# Substitutions in a nanobody against a SOSS complex subunit B homolog: supplementary note

The binder covers a mixed surface of its target, the SOSS complex subunit B homolog from Strongyloididae. Part is a strand face with exposed aromatic and aliphatic side chains, part is a rim of basic residues, and part is a loop near the end of the chain shown. All structures and all outcomes here are computed by a structure prediction model; nothing has been measured in the laboratory.

Target sequence: MVNGDNKVASLHSMKIIPIASLVPQMPAVNLEFMVLEKGEIQTAANRRIFVVVKIADKTGSCQLTIWNEFAEFVRIGDICRLADGIVQVYKGKLGVVCGKNSKIMKFGEFFLNISEVPDVSTYKEEYRQYGKEISNL

Starting binder sequence, a nanobody: EVQLVESGGGLVQPGGSLRLSCAASGRIGDNWELGWFRQAPGQEREFVALISWAENNTDYSDSAKGRFTISRDNAKNTVYLQMNSLKPEDTGVYFCAALFEYLPDQVYWGQGTQVTVSS

Predicted starting complex, target first:
């Protein structure tokens, strides 16, 4: 591996995708966004805390679920980058998860051009086929 | 797609022991936690114990600590609850549960197995 190849590989270390391009069953995604809304911090059945936030970039908005210490870390108005976010569909709605192998970083407080539309987390009937849903019998 | 089937419940005297088993029939991945909740008549379902599927992280309720041990056998897709020093207040239906780490309101429940601790 020569010097030039190593430099090219380093420049491709993180690819940010547009929120509007999120679709079900994508591999792990990297996002850059502003936090627009933050819900209540809640405790899940596994006794861990989480929060659901609304995030946006210049292409659109979606839901992001953040677990544990990162749930308290993010604030409305923050400009953040999420590495290795998990795309999930639940009850026909697409969202992103900051899971155990994900990382979230603040980029300071620069204004970021955003669009709340389209909201890619709105319900879609065709998305019902994704996700793991179990009805209790 | 995950189905959970409990077994091992029954009638036991105070101070006795029981071992509950829960076989999962679907995929179990690294991001799962499996465990046990219980429900006495007229009570809400309460947490007993959880174990991570990929790691040896365990969590127990205060009432279970020191008396109950959760374990797993990944080759058999099975989680176990060894219950020792049983008391009448442990009586209830014990439900196996599977929790996805990424979806906090998605819990898969088994049908439950009755545990009765009585003379």

Both chains are numbered sequentially, so binder numbers do not follow an antibody scheme. On the target, Phe50, Trp67, Ile86, Tyr90 and Val97 form the strand face, Arg47, Arg48 and Lys100 supply positive charge, and Gly131 to Leu137 form the loop. At the start, the binder's third CDR (CDR3) lies over the strand face, with Tyr102 on Ile86, Val97 and Gly99 and Pro104 on Phe50 and Trp67. Glu33 (CDR1) and Asp59 (CDR2) pair with Arg48 and Arg47.

## Trial 1. Histidine in place of Phe100

The substitution is in CDR3, and predicted binding is improved. Phe100 has no steady target contact, while His100 lightly touches the target's Gln88 and Glu133. A polar ring may suit these polar neighbors better than phenylalanine, though such slight contacts explain little. His100 is carried forward.

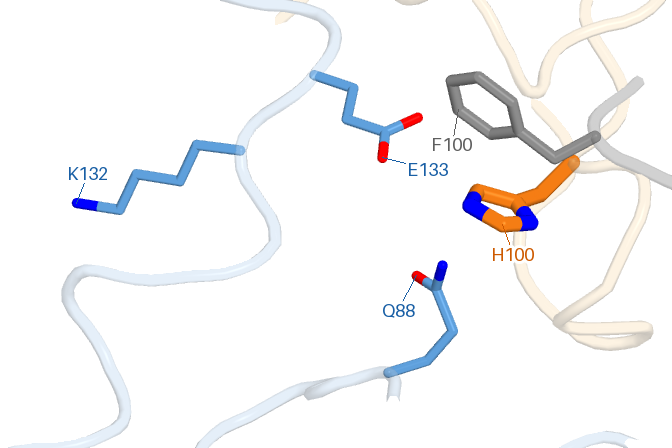
Close-up of histidine in place of Phe100, with target residues Gln88, Lys132 and Glu133; the old side chain is gray, the new one orange and the target's residues blue. Dashes in these pictures mark polar contacts in a single prediction; the description keeps to bonds found in a majority of the models.

## Trial 2. Aspartate in place of Glu55, phenylalanine in place of Gln106

With these CDR2 and CDR3 substitutions, predicted binding is unchanged. Asp55 loses the salt bridge that Glu55 makes with the target's Lys100, plausibly because its side chain is shorter. Phe106 keeps the packing on Tyr90 and adds Lys132, which may offset that loss. The running best stays.

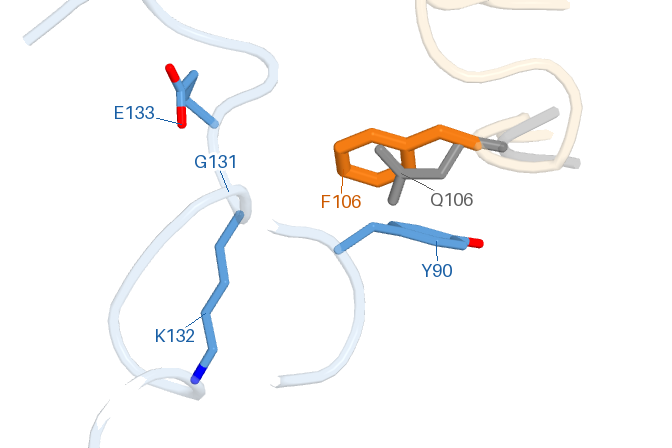
Close-up of phenylalanine in place of Gln106, with target residues Tyr90, Gly131, Lys132 and Glu133.

## Trial 3. Tryptophan in place of Glu33, tryptophan in place of Asp105

This pair, in CDR1 and CDR3, is a poorer predicted binder than the running best, which stays. Glu33 has a hydrogen bond to the target's Asn46 and a salt bridge with Arg48; Trp33 has no steady contact. Trp105 still packs on Tyr90, as Asp105 does. The lost charge pairing at position 33 is a likely cause, but the two substitutions are not separated.

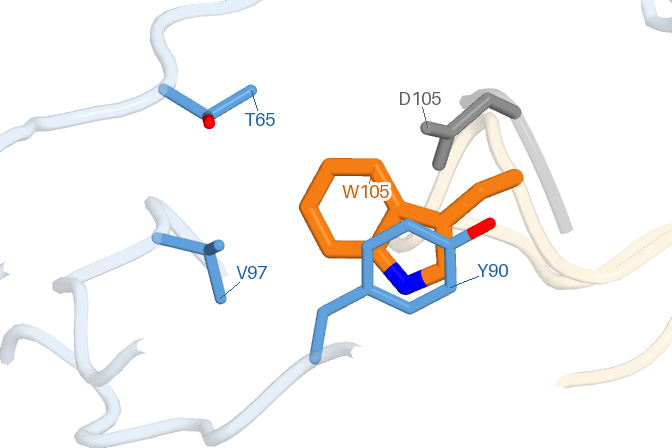
Close-up of tryptophan in place of Asp105, with target residues Thr65, Tyr90 and Val97.

## Trial 4. Aspartate in place of Gly26, tyrosine in place of Arg27, phenylalanine in place of Asp105

Two CDR1 substitutions join one in CDR3, and the prediction puts the variant level with the running best, which is kept. Asp26 grazes the target's Leu137, and Tyr27 packs on it, where Arg27 only brushes Glu133 and Ile134. Phe105 holds Tyr90 and reaches Phe50. The added aromatic contact brings no visible gain, and the contacts do not say why.

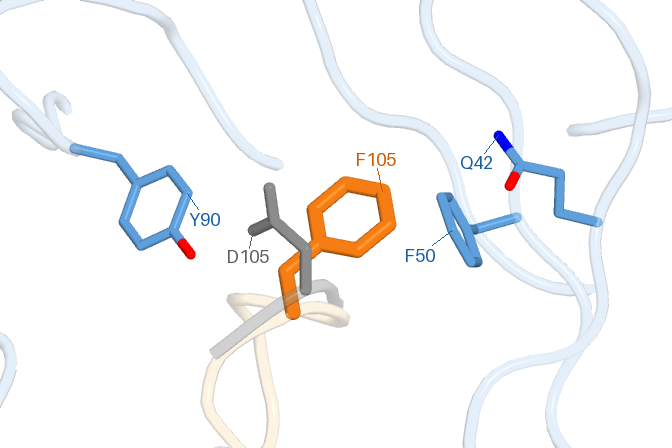
Close-up of phenylalanine in place of Asp105, with target residues Gln42, Phe50 and Tyr90.

## Trial 5. Aspartate in place of Gly29, valine in place of Leu103

Predicted binding is again unchanged, and neither substitution is kept. In CDR1, Asp29 loses the faint touch that Gly29 has on the target's Glu133. In CDR3, Val103 still packs on Tyr90, as Leu103 does. Both are aliphatic, which probably explains why the smaller side chain can stand in.

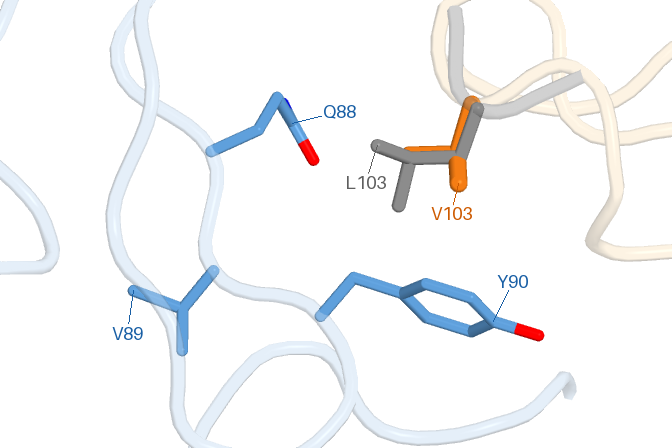
Close-up of valine in place of Leu103, with target residues Gln88, Val89 and Tyr90.

## Trial 6. Aspartate in place of Asn31

This single CDR1 substitution leaves predicted binding about where it was, so the running best stands. Asn31 hydrogen-bonds to the target's Glu133; Asp31 has no steady contact, as might be expected when two negative charges meet. The pose also shifts, and Glu55 loses its salt bridge with Lys100. Why these losses leave the score level is not clear from the contacts.

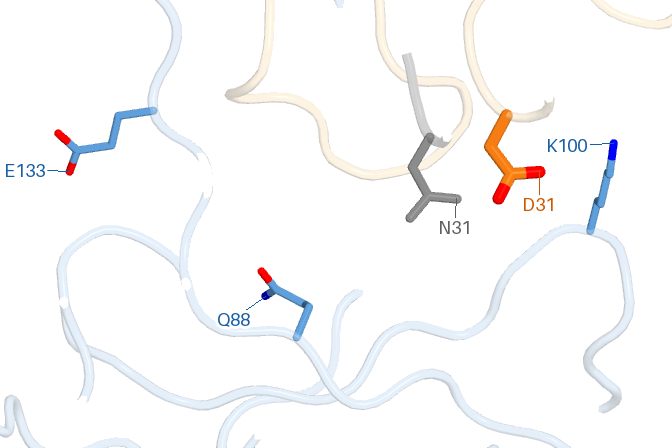
Close-up of aspartate in place of Asn31, with target residues Gln88, Lys100 and Glu133.

## Trial 7. Alanine in place of Gly26, leucine in place of Asp105, phenylalanine in place of Tyr108

The variant is neither superior nor inferior by the score, and the running best is retained. Ala26 (CDR1) only grazes the target's Ile134. In CDR3, Leu105 keeps its packing on Tyr90 and adds a hydrogen bond from its backbone, and Phe108 packs on Ile134 just as Tyr108 does. The ring at position 108, rather than its hydroxyl, seems to make that contact.

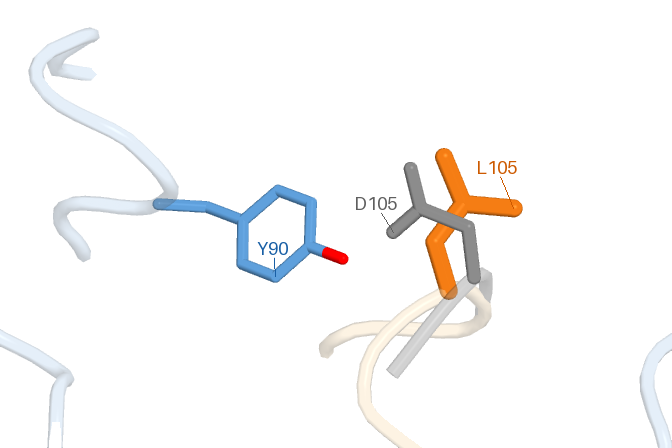
Close-up of leucine in place of Asp105, with target residue Tyr90.

## Trial 8. Proline in place of Glu101, arginine in place of Pro104

These CDR3 substitutions make predicted binding far weaker, and neither is adopted. In the running best, Glu101 lightly touches the target's Arg48, Trp67 and Lys100, while Pro104 packs on Phe50 and Trp67. The model finds no reliable placement for the variant, so its new contacts cannot be read. A long, charged arginine probably suits the aromatic patch under Pro104 poorly, but Pro101 may share the blame.

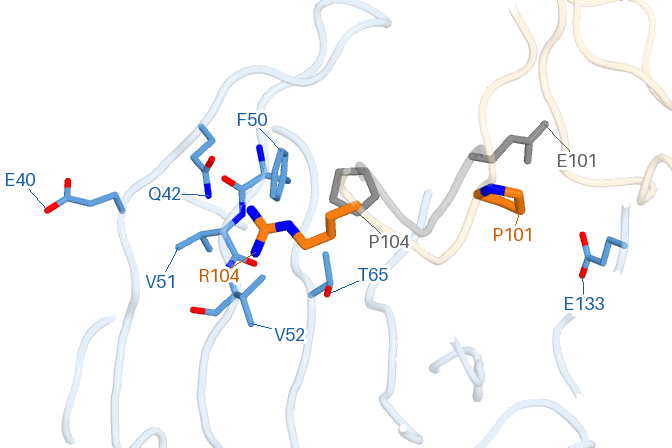
Close-up of arginine in place of Pro104 and proline in place of Glu101, laid onto the earlier design's pose, with target residues including Phe50, Val52, Thr65 and Glu133.

## Trial 9. Glutamine in place of Glu33, aspartate in place of Glu55, glycine in place of Asp105

One substitution falls in each CDR, and predicted binding is unchanged; none is carried forward. Gln33 keeps the hydrogen bond to the target's Asn46 but, being neutral, loses the salt bridge with Arg48. Asp55 again loses Lys100. Gly105 gives up side-chain packing on Tyr90 for a backbone hydrogen bond to it, and Tyr102 gains a hydrogen bond to the backbone of Lys100. These gains may balance the losses.

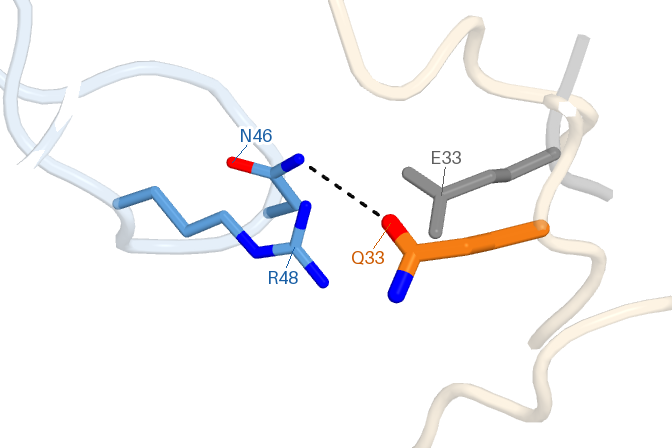
Close-up of glutamine in place of Glu33, with target residues Asn46 and Arg48.

## Trial 10. Serine in place of Glu33, arginine in place of Glu101, arginine in place of Tyr102

The variant comes out far behind in the prediction, and the running best remains. Before the change, Glu33 pairs with the target's Arg48, and Tyr102 packs on Ile86 and Val97 while its backbone hydrogen-bonds to Trp67. Afterwards no dependable pose emerges. Two new positive charges close to Arg48 and Lys100 are a plausible cause, though the three substitutions cannot be told apart.

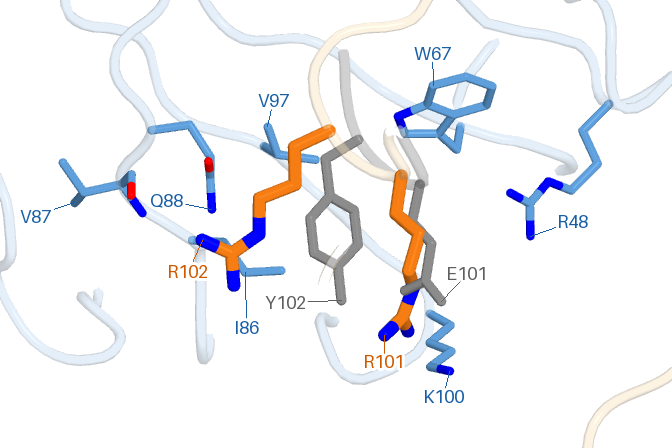
Close-up of arginine in place of Tyr102 and arginine in place of Glu101, laid onto the earlier design's pose, with target residues including Arg48, Trp67, Ile86, Val97 and Lys100.

## Trial 11. Glutamate in place of Asp59, phenylalanine in place of Pro104, methionine in place of Gln106

Predicted binding is reduced, and all three substitutions are dropped. Yet the contacts look fuller: Glu59 (CDR2) pairs with the target's Arg47 and Arg48, Phe104 adds Val52 to Phe50 and Trp67, and Met106 stays on Tyr90. The contacts therefore do not explain the result.

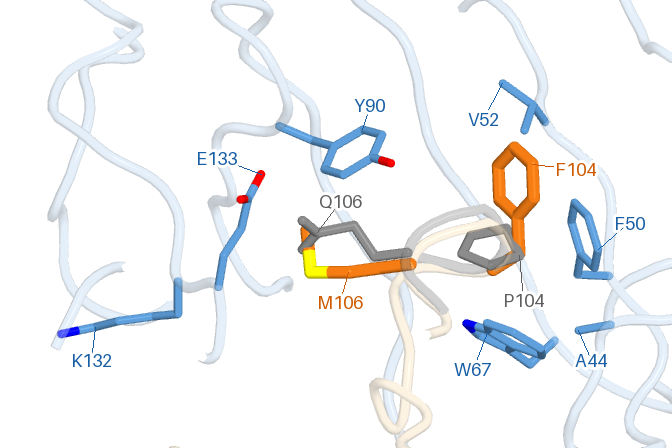
Close-up of phenylalanine in place of Pro104 and methionine in place of Gln106, with target residues including Phe50, Val52, Trp67 and Tyr90.

## Trial 12. Leucine in place of Gly29, leucine in place of Asn31

Both substitutions are in CDR1, and the score barely distinguishes the variant from the running best, which stays. Leu29 packs on the target's Glu133, which Gly29 only grazes. Leu31, lacking a polar group, loses the hydrogen bond to Glu133 and just touches Gln88. One contact may make up for the other.

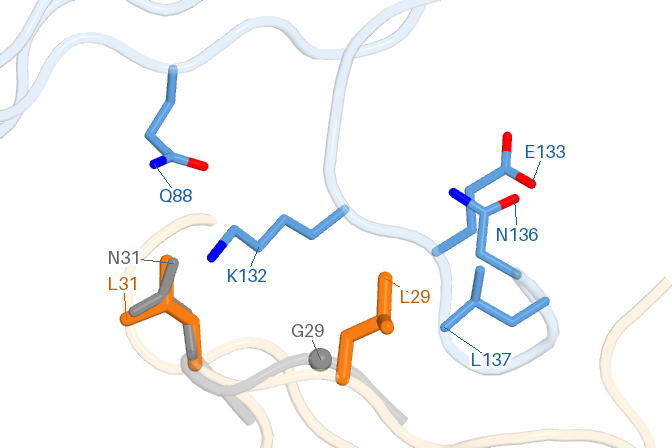
Close-up of leucine in place of Gly29 and leucine in place of Asn31, with target residues Gln88, Lys132, Glu133, Asn136 and Leu137.

## Trial 13. Glutamate in place of Ser52, methionine in place of Glu101, arginine in place of Gln106

The variant is a better predicted binder, and all three substitutions are carried forward. Arg106 keeps Tyr90 and adds a salt bridge with the target's Glu133 and a hydrogen bond to the backbone of Gly131. Met101 lightly touches Asn46, Arg48 and Trp67, while Glu52 (CDR2) has no steady contact. Opposite charges at Arg106 and Glu133 offer the clearest explanation, but the trial does not isolate them.

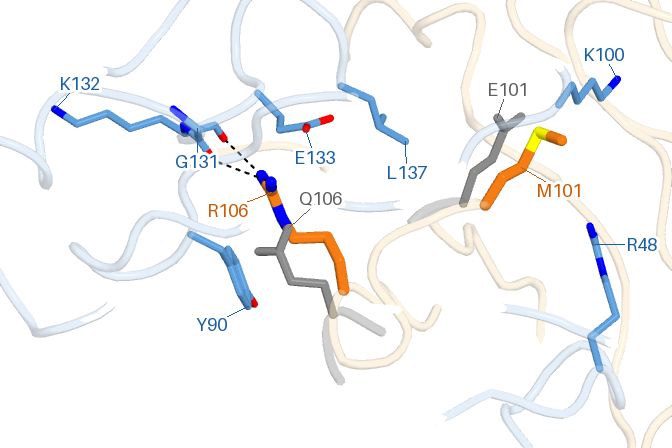
Close-up of arginine in place of Gln106 and methionine in place of Glu101, with target residues including Arg48, Tyr90, Gly131 and Glu133.

## Trial 14. Phenylalanine in place of Trp32, phenylalanine in place of His100

Here position 100 returns to its starting residue alongside a CDR1 substitution. Predicted binding is stronger, and both are kept. Phe32 packs on the target's Ile134 and Ser135, where Trp32 sits on Glu133 and Leu137. Phe100 trades a hydrogen bond to Glu133 for packing on Gln88 and Asn136. The backbones of Val2, Gly29 and Asp30 gain hydrogen bonds to Lys132, Ile134 and Asn136. The smaller ring at position 32 may allow this closer fit to the loop.

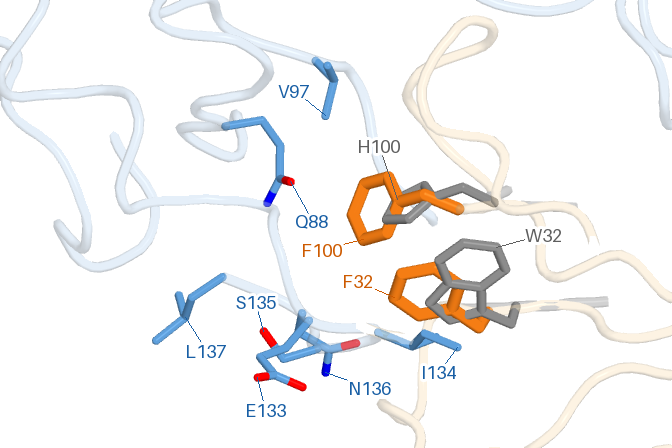
Close-up of phenylalanine in place of Trp32 and phenylalanine in place of His100, with target residues including Gln88, Glu133, Ile134, Ser135 and Asn136.

## Trial 15. Histidine in place of Phe100, valine in place of Tyr102

Predicted binding is much weaker, so the running best holds. Val102 keeps the backbone hydrogen bond to the target's Trp67 and packs on Gln88 and Val97, but loses Ile86, Cys98, Gly99 and the side-chain hydrogen bond to the backbone of Lys100. His100 merely touches Gln88, and the three backbone hydrogen bonds gained in trial 14 disappear. Valine is probably too small to replace the tyrosine, though position 100 changes too.

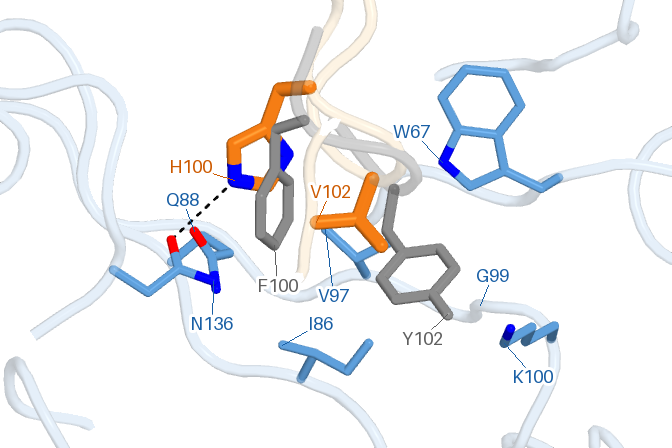
Close-up of valine in place of Tyr102 and histidine in place of Phe100, with target residues including Trp67, Ile86, Val97, Gly99 and Lys100.

## Trial 16. Methionine in place of Leu99, valine in place of Phe100, aspartate in place of Tyr102

This CDR3 trio is greatly inferior by the score and is not adopted. Met99 packs on the target's Ala45 and Asn46 as Leu99 does. Val100 loses steady contact, and Asp102 keeps only Val97. The pose shifts, and the same backbone hydrogen bonds to the loop are lost. A small, charged side chain probably serves the greasy strand face badly, but the loss at position 100 may add to the damage.

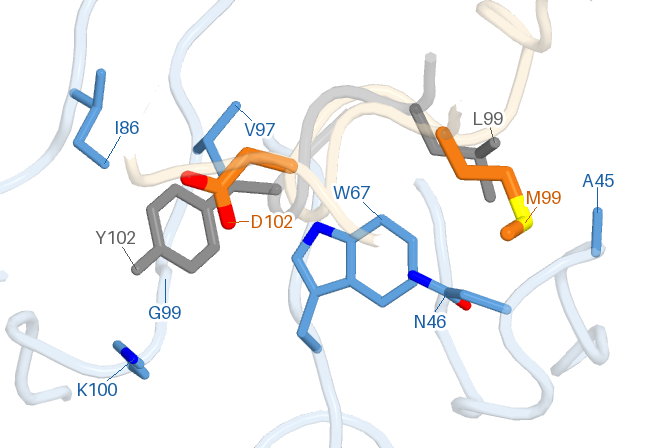
Close-up of aspartate in place of Tyr102 and methionine in place of Leu99, with target residues including Ala45, Asn46, Trp67, Ile86 and Val97.

## The overall best design

The variant from trial 14 is the overall best, and its predicted binding is far stronger than the starting design's. It differs from the start by Phe32, Glu52, Met101 and Arg106.

Final binder sequence: EVQLVESGGGLVQPGGSLRLSCAASGRIGDNFELGWFRQAPGQEREFVALIEWAENNTDYSDSAKGRFTISRDNAKNTVYLQMNSLKPEDTGVYFCAALFMYLPDRVYWGQGTQVTVSS

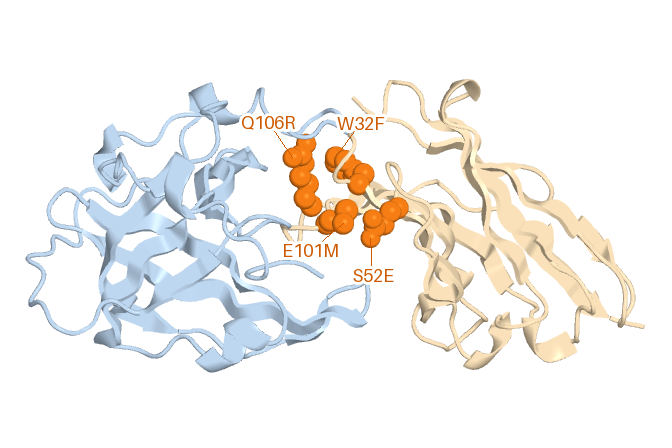
The whole final complex, with the target pale blue, the binder pale orange and the side chains that differ from the start shown as orange spheres.

## What this target wants from a binder

The predictions favor a large aromatic side chain at position 102, over Ile86, Val97 and Gly99. All three trials that replace Tyr102 fall far behind, though always with other changes. Beside it, compact Pro104 suits Phe50 and Trp67; arginine and phenylalanine there both appear in weaker variants, again in company.

Toward the loop, Arg106 is favored: it belongs to an improved variant, and in the final model it hydrogen-bonds to Gln88 and to the backbones of Glu133, Ser135 and Leu137. Phe32 goes with better backbone pairing along that loop. Position 100 depends on context, since histidine and phenylalanine each appear in an improvement.

Acidic side chains suit the basic rim. In the final model Glu33 and Glu52 pair with Arg48, Asp59 with Arg47, and Glu55 with Lys100. Not every pair is essential: glutamine at 33 and aspartate at 55 appear in variants that score level.

Position 105 is forgiving, accepting phenylalanine, leucine or glycine without a predicted change, and positions 29 and 31 also tolerate substitution. The predictions advise against losing the aromatic ring at 102, placing arginine at 101, 102 or 104, and assuming that more contacts mean stronger binding.